Substitutions in a minibinder against IscA

The surface in question on IscA, an Fe-S cluster assembly iron-binding protein from Micromonosporaceae, consists mostly of loops, with a stretch of helix and some strand residues alongside. The binder is a helical design of 94 residues. All structures and outcomes here are computed, not measured.

Target sequence: MSDSTRRRVTTALRSLGSTADGVADTLEAGGWRGLRHDAGACPVSLYLTAVVAGTRGAAVGSDQATVHPLDGPDAEVDLPLAVADFVVAFDRGAYPDLVVTDCDANGDPIDDGDR

Starting binder: SFFFFLINSPSGYYYLLVSLKSAKEFLEKKEKKGEKLSKEEKELLKEGHIAMNQLQIILHKYENWGIPPTEEEKEIFKESYELAKKLYEHMKKQ

Folding the sequences together gives this model.
Amino acid sequence: MSDSTRRRVTTALRSLGSTADGVADTLEAGGWRGLRHDAGACPVSLYLTAVVAGTRGAAVGSDQATVHPLDGPDAEVDLPLAVADFVVAFDRGAYPDLVVTDCDANGDPIDDGDR
Amino acid sequence: SFFFFLINSPSGYYYLLVSLKSAKEFLEKKEKKGEKLSKEEKELLKEGHIAMNQLQIILHKYENWGIPPTEEEKEIFKESYELAKKLYEHMKKQ
């Protein structure tokens, strides 16, 4: 069960691309936008939750991904190099088009007025 | 009610997403500084990461594809709101 989940997660991650820019292009084409410095809000973690069936969610760090299935134990996989490079670069601000707009101090959304 | 207004609009999901990120930030900073998190704090942070992920998926479908939240997804909103309050209360006691 967990080996099958790890294979599906690894396959999904490798499908994103072979370079950091390729990964970014794939995520942008899907409309996946996230927040920097948050493993649960990374565009890669949103992608995994969308394409790996039967998950509560995913968390993506700098070198590995964790998927939280509805049934069964958490699955942890190493990131392919291209994805790991993307994650580091995304958190450093290299892909601003993949970042959702920050909210004001009161928590009010500001994205409609800026787009 | 307050939940009715927020739970039935994309803006409500975005607002909660940003609030939850802010509410768990002190635990993330504590962890980055190498300070030990208690068992309760580790669980709160894990649930916080899951909630961030689920709210963003709901918001993505709702805002970009016009797919409104299911009743299960509205329950996720309510649970995430309670989690944000719990995180905020924990932060205030530090």

Each variant is built on and compared with the working design, meaning the best one so far. Substitutions are always in the binder.

1. With I50D+N53K, the starting design is predicted to remain the better binder. Both substitutions put charges on binder helix 3, but neither design can be placed reliably on the target, so no contact explains the drop.

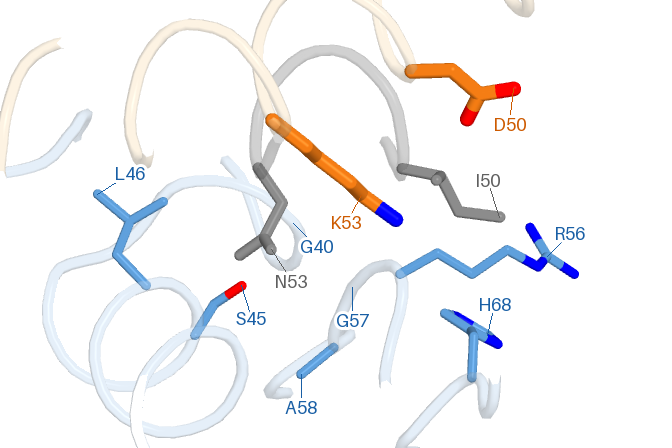
I50D and N53K near target Gly40, Arg56 and His68, with old side chains gray, new ones orange and target residues blue. Here and below, any dashes link polar atoms that lie close in one sampled model; the discussion ignores those that don't recur across predictions.

2. Predicted affinity for V18L+Q56F stays about the same. Extra hydrophobic bulk on helices 2 and 3 still leaves the binder without a well-defined position, so this says little about either site. Neither substitution is kept.

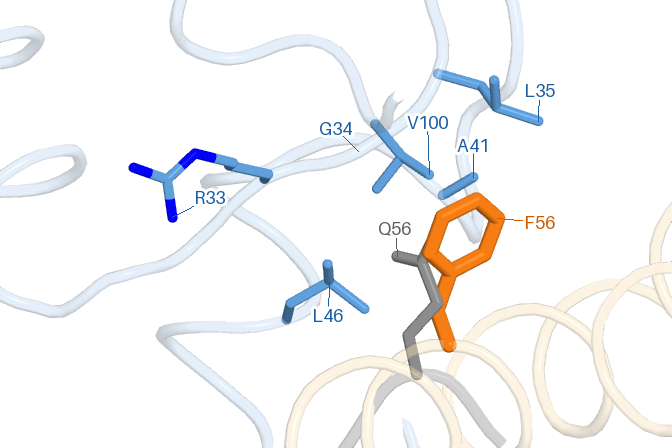
Q56F among target Arg33, Leu35, Ala41 and Leu46.

3. The consequence of M52S+H60Q is much stronger predicted binding, and this becomes the working design. The binder now has a defined position, with its Ser52 against target Gly40 and its Gln60 hydrogen bonding to the backbone of target Arg33. The smaller serine plausibly lets helix 3 approach the loop, though either substitution could be responsible.

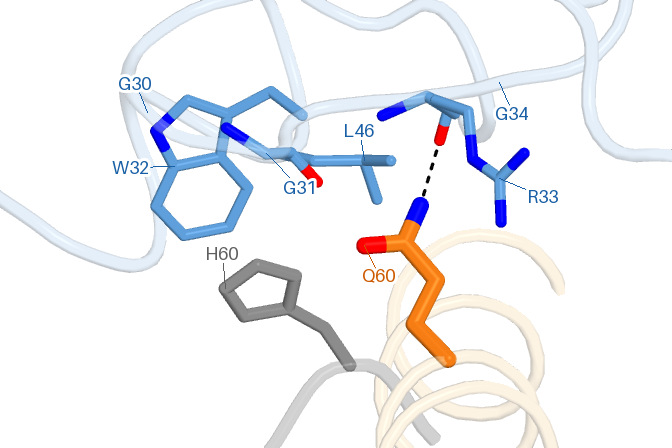
H60Q beside target Gly30 to Gly34 and Leu46.

4. If E28F+N53I is made, the working design is expected to be the far better binder. Replacing Glu28 removes a negative charge near target Asp38, but the complex is no longer reliably modelled. Binder Asn53 hydrogen bonds to target Thr49 and the backbones of Gly40, Ser45 and Ala58, a polar niche that probably suits branched, nonpolar isoleucine poorly.

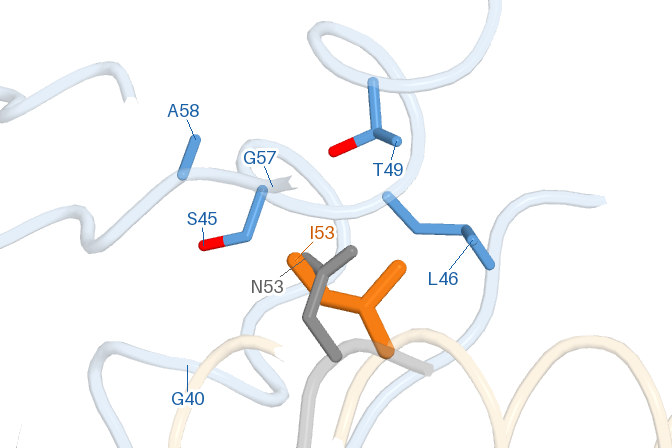
N53I among target Gly40, Ser45, Thr49 and Ala58.

5. Computed affinity for P10T+E63F is essentially unchanged, and the pair is not kept. Binder Pro10 and Glu63 rest against target Gly107 and Cys103, respectively. The threonine only grazes target Asp102, and the phenylalanine target Arg33 and Thr101, suggesting tolerant positions at the rim.

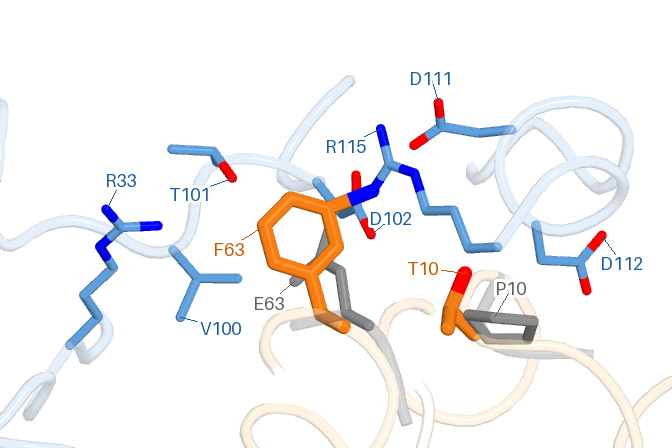
P10T and E63F near target Arg33, Thr101 and Asp102.

6. V18L+N53S greatly strengthens modelled binding and is carried forward. Leu18 reaches target Leu35, where valine makes no lasting contact. Ser53 keeps the hydrogen bonds to the backbones of target Gly40 and Ala58 while taking less room. Binder Ser11 and Tyr14 gain hydrogen bonds to target Asp102 and Asp111, and binder Lys21 a salt bridge to target Asp114, suggesting that the pair seats helix 2 better.

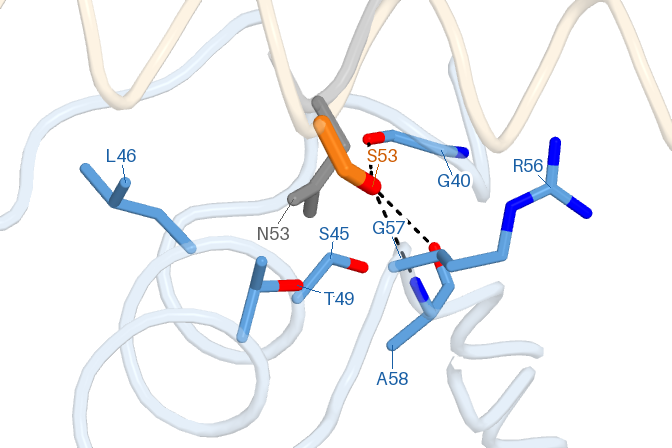
N53S among target Gly40, Thr49, Gly57 and Ala58.

7. With K21Y+E47Y, the working design stays far ahead in predicted binding. Two salt bridges go, from binder Lys21 to target Asp114 and from binder Glu47 to target Arg56, as does the lysine's hydrogen bond to the backbone of target Arg36. Tyr21 still lies against target His37 and Asp38, and Tyr47 skims target Arg56, but neutral rings apparently cannot replace the paired charges.

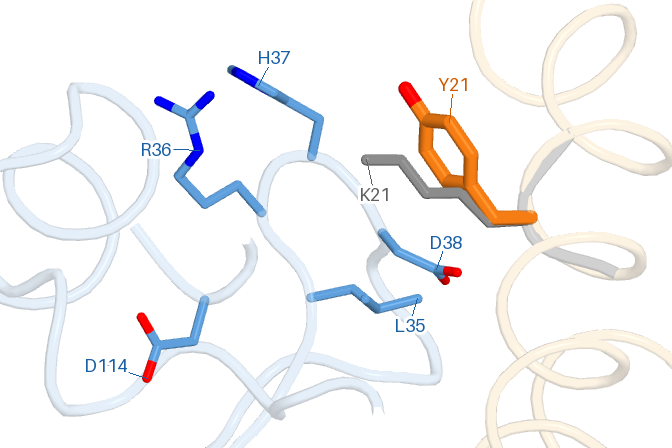
K21Y beside target Leu35 to Asp38 and Asp114.

8. Predicted affinity for H49N+Q60M holds roughly level, so the working design stands. Like histidine, Asn49 hydrogen bonds to the backbone of target Gly40 and contacts target Ala59. Met60 trades glutamine's hydrogen bonds to the backbones of target Gly30 and Gly31 for contact with target Trp32, which may compensate.

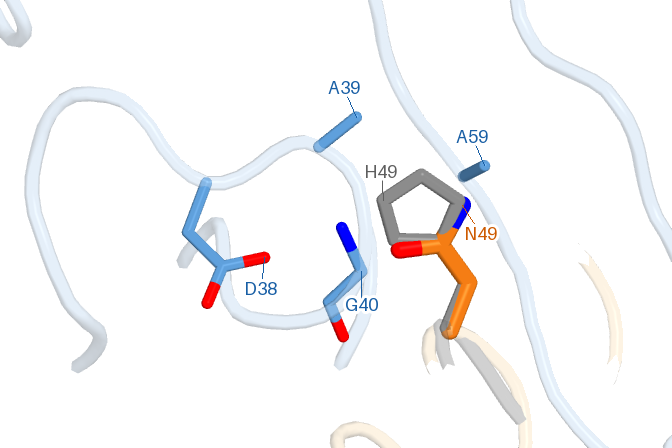
H49N near target Asp38, Ala39, Gly40 and Ala59.

9. The result of S53M+N64Y is much weaker predicted binding, with no dependable placement on the target. Binder Asn64 only brushes target Gly31 and Arg33, whereas binder Ser53 is tucked against the target backbone. Crowding by methionine is therefore the likelier cause.

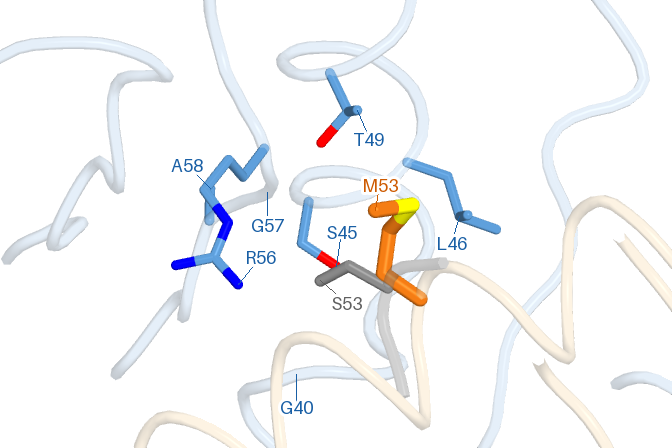
S53M among target Gly40, Ser45, Thr49 and Ala58.

10. If S53W+N64I goes in, the working design is again expected to bind far better. The complex becomes uncertain, and tryptophan seems much too large for serine's place by target Gly40 and Ala58. Position 64 changes here too, so its share cannot be excluded.

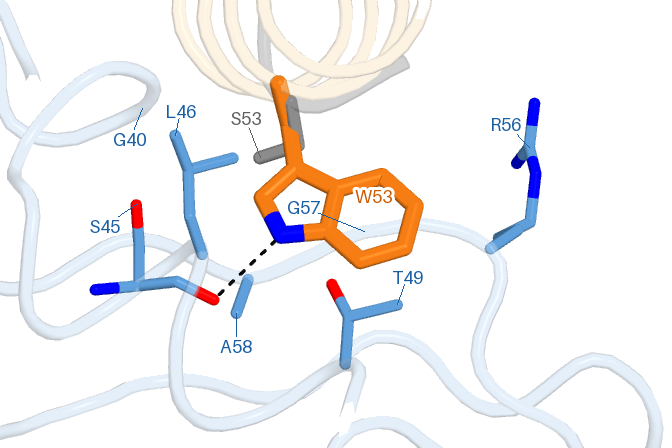
S53W among target Gly40, Thr49, Gly57 and Ala58.

11. Modelled affinity for L18I+L59R goes down. Ile18 still meets target Leu35, and Arg59 makes fuller contact with target Val100 than leucine does. The cost may lie elsewhere: binder Leu17 leaves target Leu35, binder Gln60 leaves target Leu46, and binder Tyr14 loses its hydrogen bond to target Asp111.

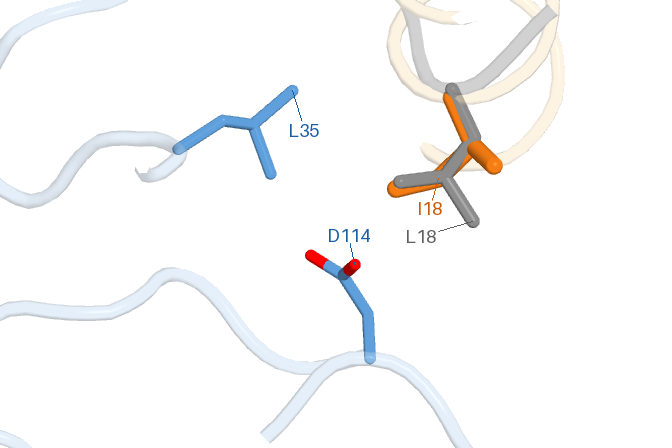
L18I with target Leu35 and Asp114.

12. E28D+Q56R weakens predicted binding. The shorter Asp28 loses glutamate's hydrogen bond to the backbone of target Ala39. Arg56 keeps the backbone bond to target Arg33 and reaches target Val100, but gives up target Ala41. Helix 2 also loses its polar links to target Asp102, Asp111 and Asp114, perhaps because the long arginine alters how the binder sits.

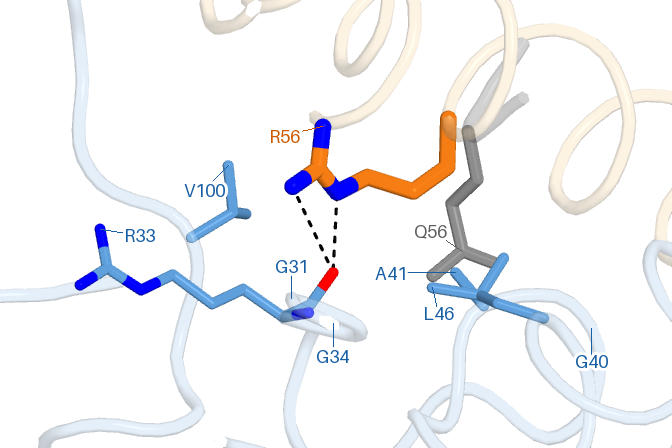
Q56R among target Arg33, Ala41, Leu46 and Val100.

13. Against S11K+L17D, the working design is predicted to be much the better binder. Lys11 turns a hydrogen bond with target Asp102 into a salt bridge, which looks favorable. However, Asp17 replaces a hydrophobic partner of target Leu35 with a negative charge close to target Asp38. That mismatch, with lost links to target Asp111 and Asp114, probably outweighs any gain.

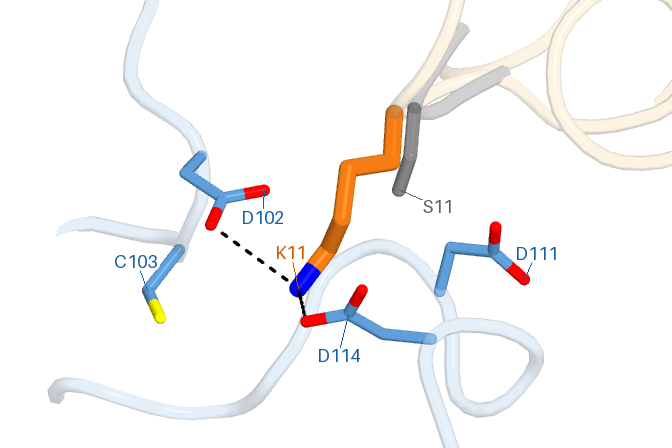
S11K near target Asp102, Cys103, Asp111 and Asp114.

14. Expected affinity for S11V+H49V falls sharply. Val11 touches target Cys103, and Val49 touches target Ala58 and Ala59, but neither side chain can hydrogen bond. Losing the bonds to target Asp102 and the Gly40 backbone is a likely cause, and the links to target Asp111 and Asp114 go too.

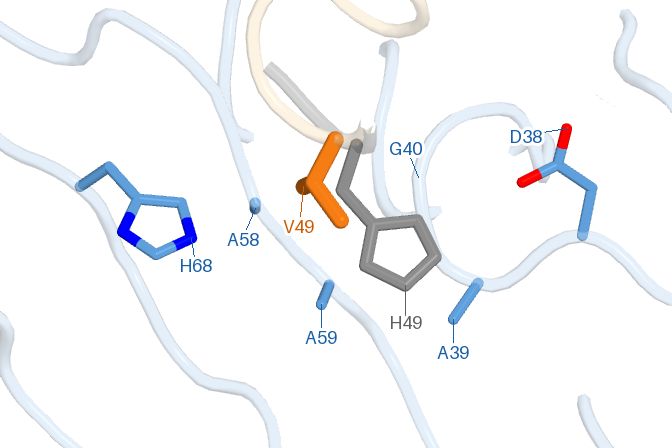
H49V near target Gly40, Ala58 and Ala59.

15. The consequence of Y14R+S52Y is far weaker computed binding and no trustworthy model of the complex. Binder Tyr14 lies across target Val100, Thr101, Asp102 and Asp111, and flexible arginine may not reproduce that fit despite the nearby acids. Tyrosine at 52 could also restore obstructive bulk against target Gly40.

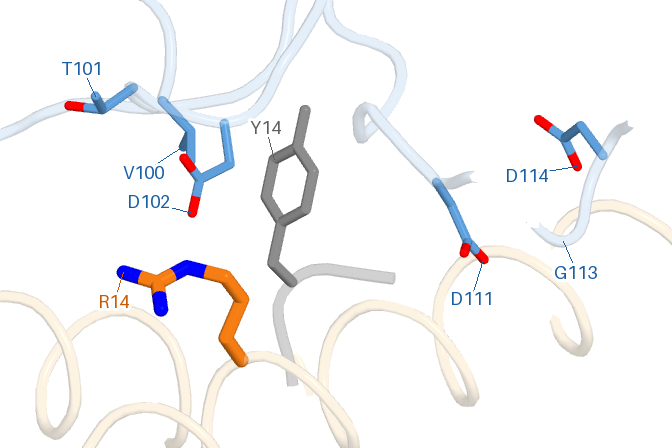
Y14R beside target Val100 to Asp102 and Asp111.

16. If L17Y+Q60R is introduced, the working design keeps a large predicted lead. Tyr17 retains contact with target Leu35 and hydrogen bonds to target Asp38, while Arg60 bonds to the target backbone at Arg33 instead of Gly30 and Gly31. The binder shifts, its Tyr14 leaving target Val100 and Thr101 and its Ser11 losing the bond to target Asp102. The new contacts seem to cost more than they return.

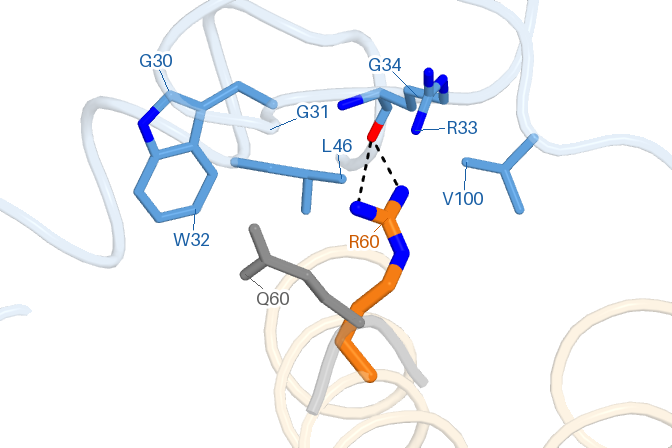
Q60R near target Gly30 to Gly34 and Val100.

17. Predicted affinity for Y14D+K24V drops steeply, and the binder's position becomes uncertain. Asp14 replaces a broad ring with a small acid that target Asp102 and Asp111 would probably repel. Val24 cannot make lysine's salt bridge with target Asp38, so both may contribute.

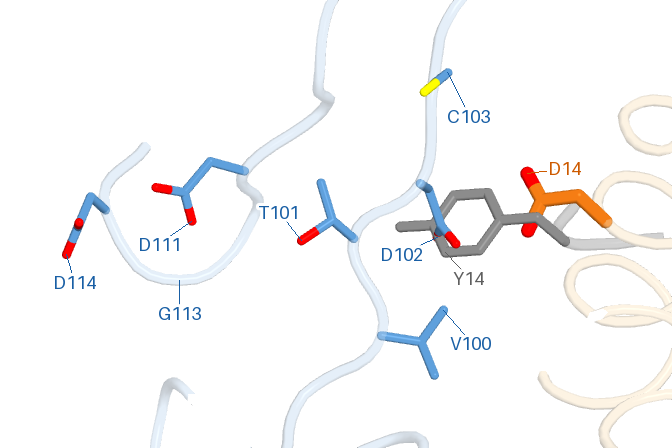
Y14D near target Val100, Asp102, Asp111 and Asp114.

18. Y14F+N64V results in weaker modelled binding. Phe14 keeps the ring against target Val100, Thr101 and Asp102 but lacks the hydroxyl that bonds to target Asp111. Val64 loses asparagine's light contact with the target. The hydroxyl may matter, although links to target Asp114, Ala50 and Gly30 also disappear.

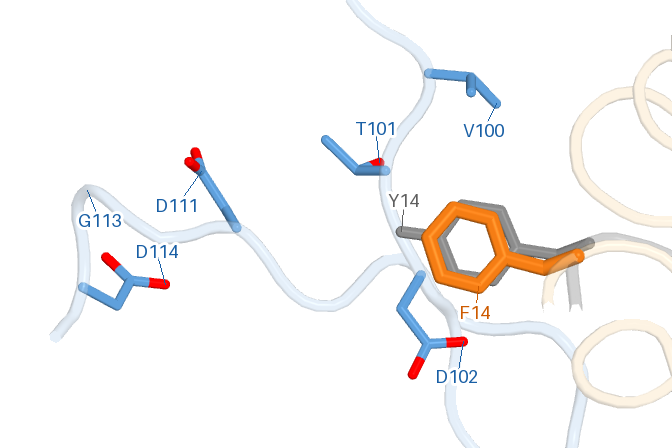
Y14F beside target Val100, Thr101, Asp102 and Asp111.

19. With Q56G+W65Y, the working design is predicted to be outperformed, and both substitutions are kept. Gly56 gives up hydrogen bonds to the backbones of target Arg33 and Ala41 and only grazes target Leu46, while neither residue at binder position 65 holds a contact. Binder Leu59 now settles against target Val100, and binder Gln60 moves from target Leu46 to Trp32. Less bulk may allow a better fit, but the contacts do not clearly explain the gain.

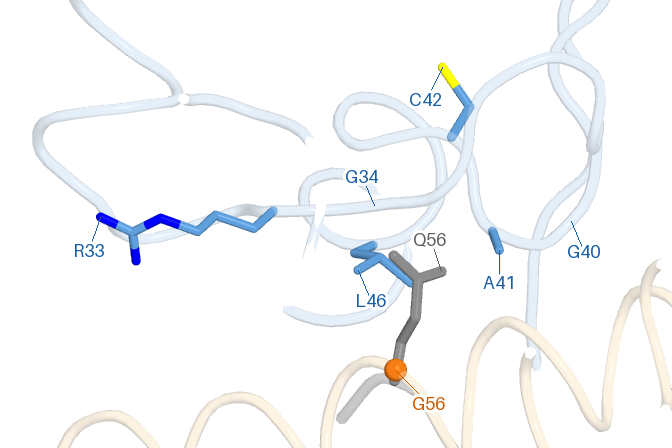
Q56G among target Arg33, Ala41 and Leu46.

The best design overall is variant 19, which carries V18L+M52S+N53S+Q56G+H60Q+W65Y and is predicted to bind far better than the start.

Its sequence: SFFFFLINSPSGYYYLLLSLKSAKEFLEKKEKKGEKLSKEEKELLKEGHIASSQLGIILQKYENYGIPPTEEEKEIFKESYELAKKLYEHMKKQ

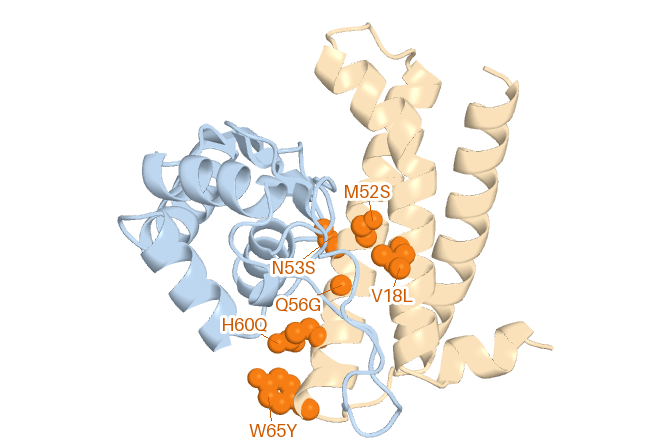
The whole final complex, with the target pale blue, the binder pale orange and side chains that differ from the start as orange spheres.

So what does this target want? On binder helix 3, the predictions favor small residues facing the target backbone around Gly40 and Ala58, especially serines at 52 and 53. Binder position 49 suits a hydrogen bonding side chain, histidine or asparagine, and 60 accepts glutamine or methionine next to target Trp32. Glycine is favored at binder position 56, at least together with tyrosine at 65. Binder Ile57 and Leu59 add hydrophobic contact with target Leu46 and Val100.

On helix 2, they favor serine at 11 by target Asp102, tyrosine at 14 across target Val100 to Asp102, and leucines at 17 and 18 against target Leu35. Complementary charges complete the interface: binder Lys21, Lys24, Lys46 and Glu47 pair with target Asp114, Asp38, Asp74 and Arg56, respectively.

The predictions argue against bulk at binder positions 52 and 53, acids at 14 and 17, arginine at 56, 59 or 60, and trading salt bridges or the hydrogen bonds at 11 and 49 for nonpolar contact. Because every variant changes two residues, these preferences for single positions remain inferences.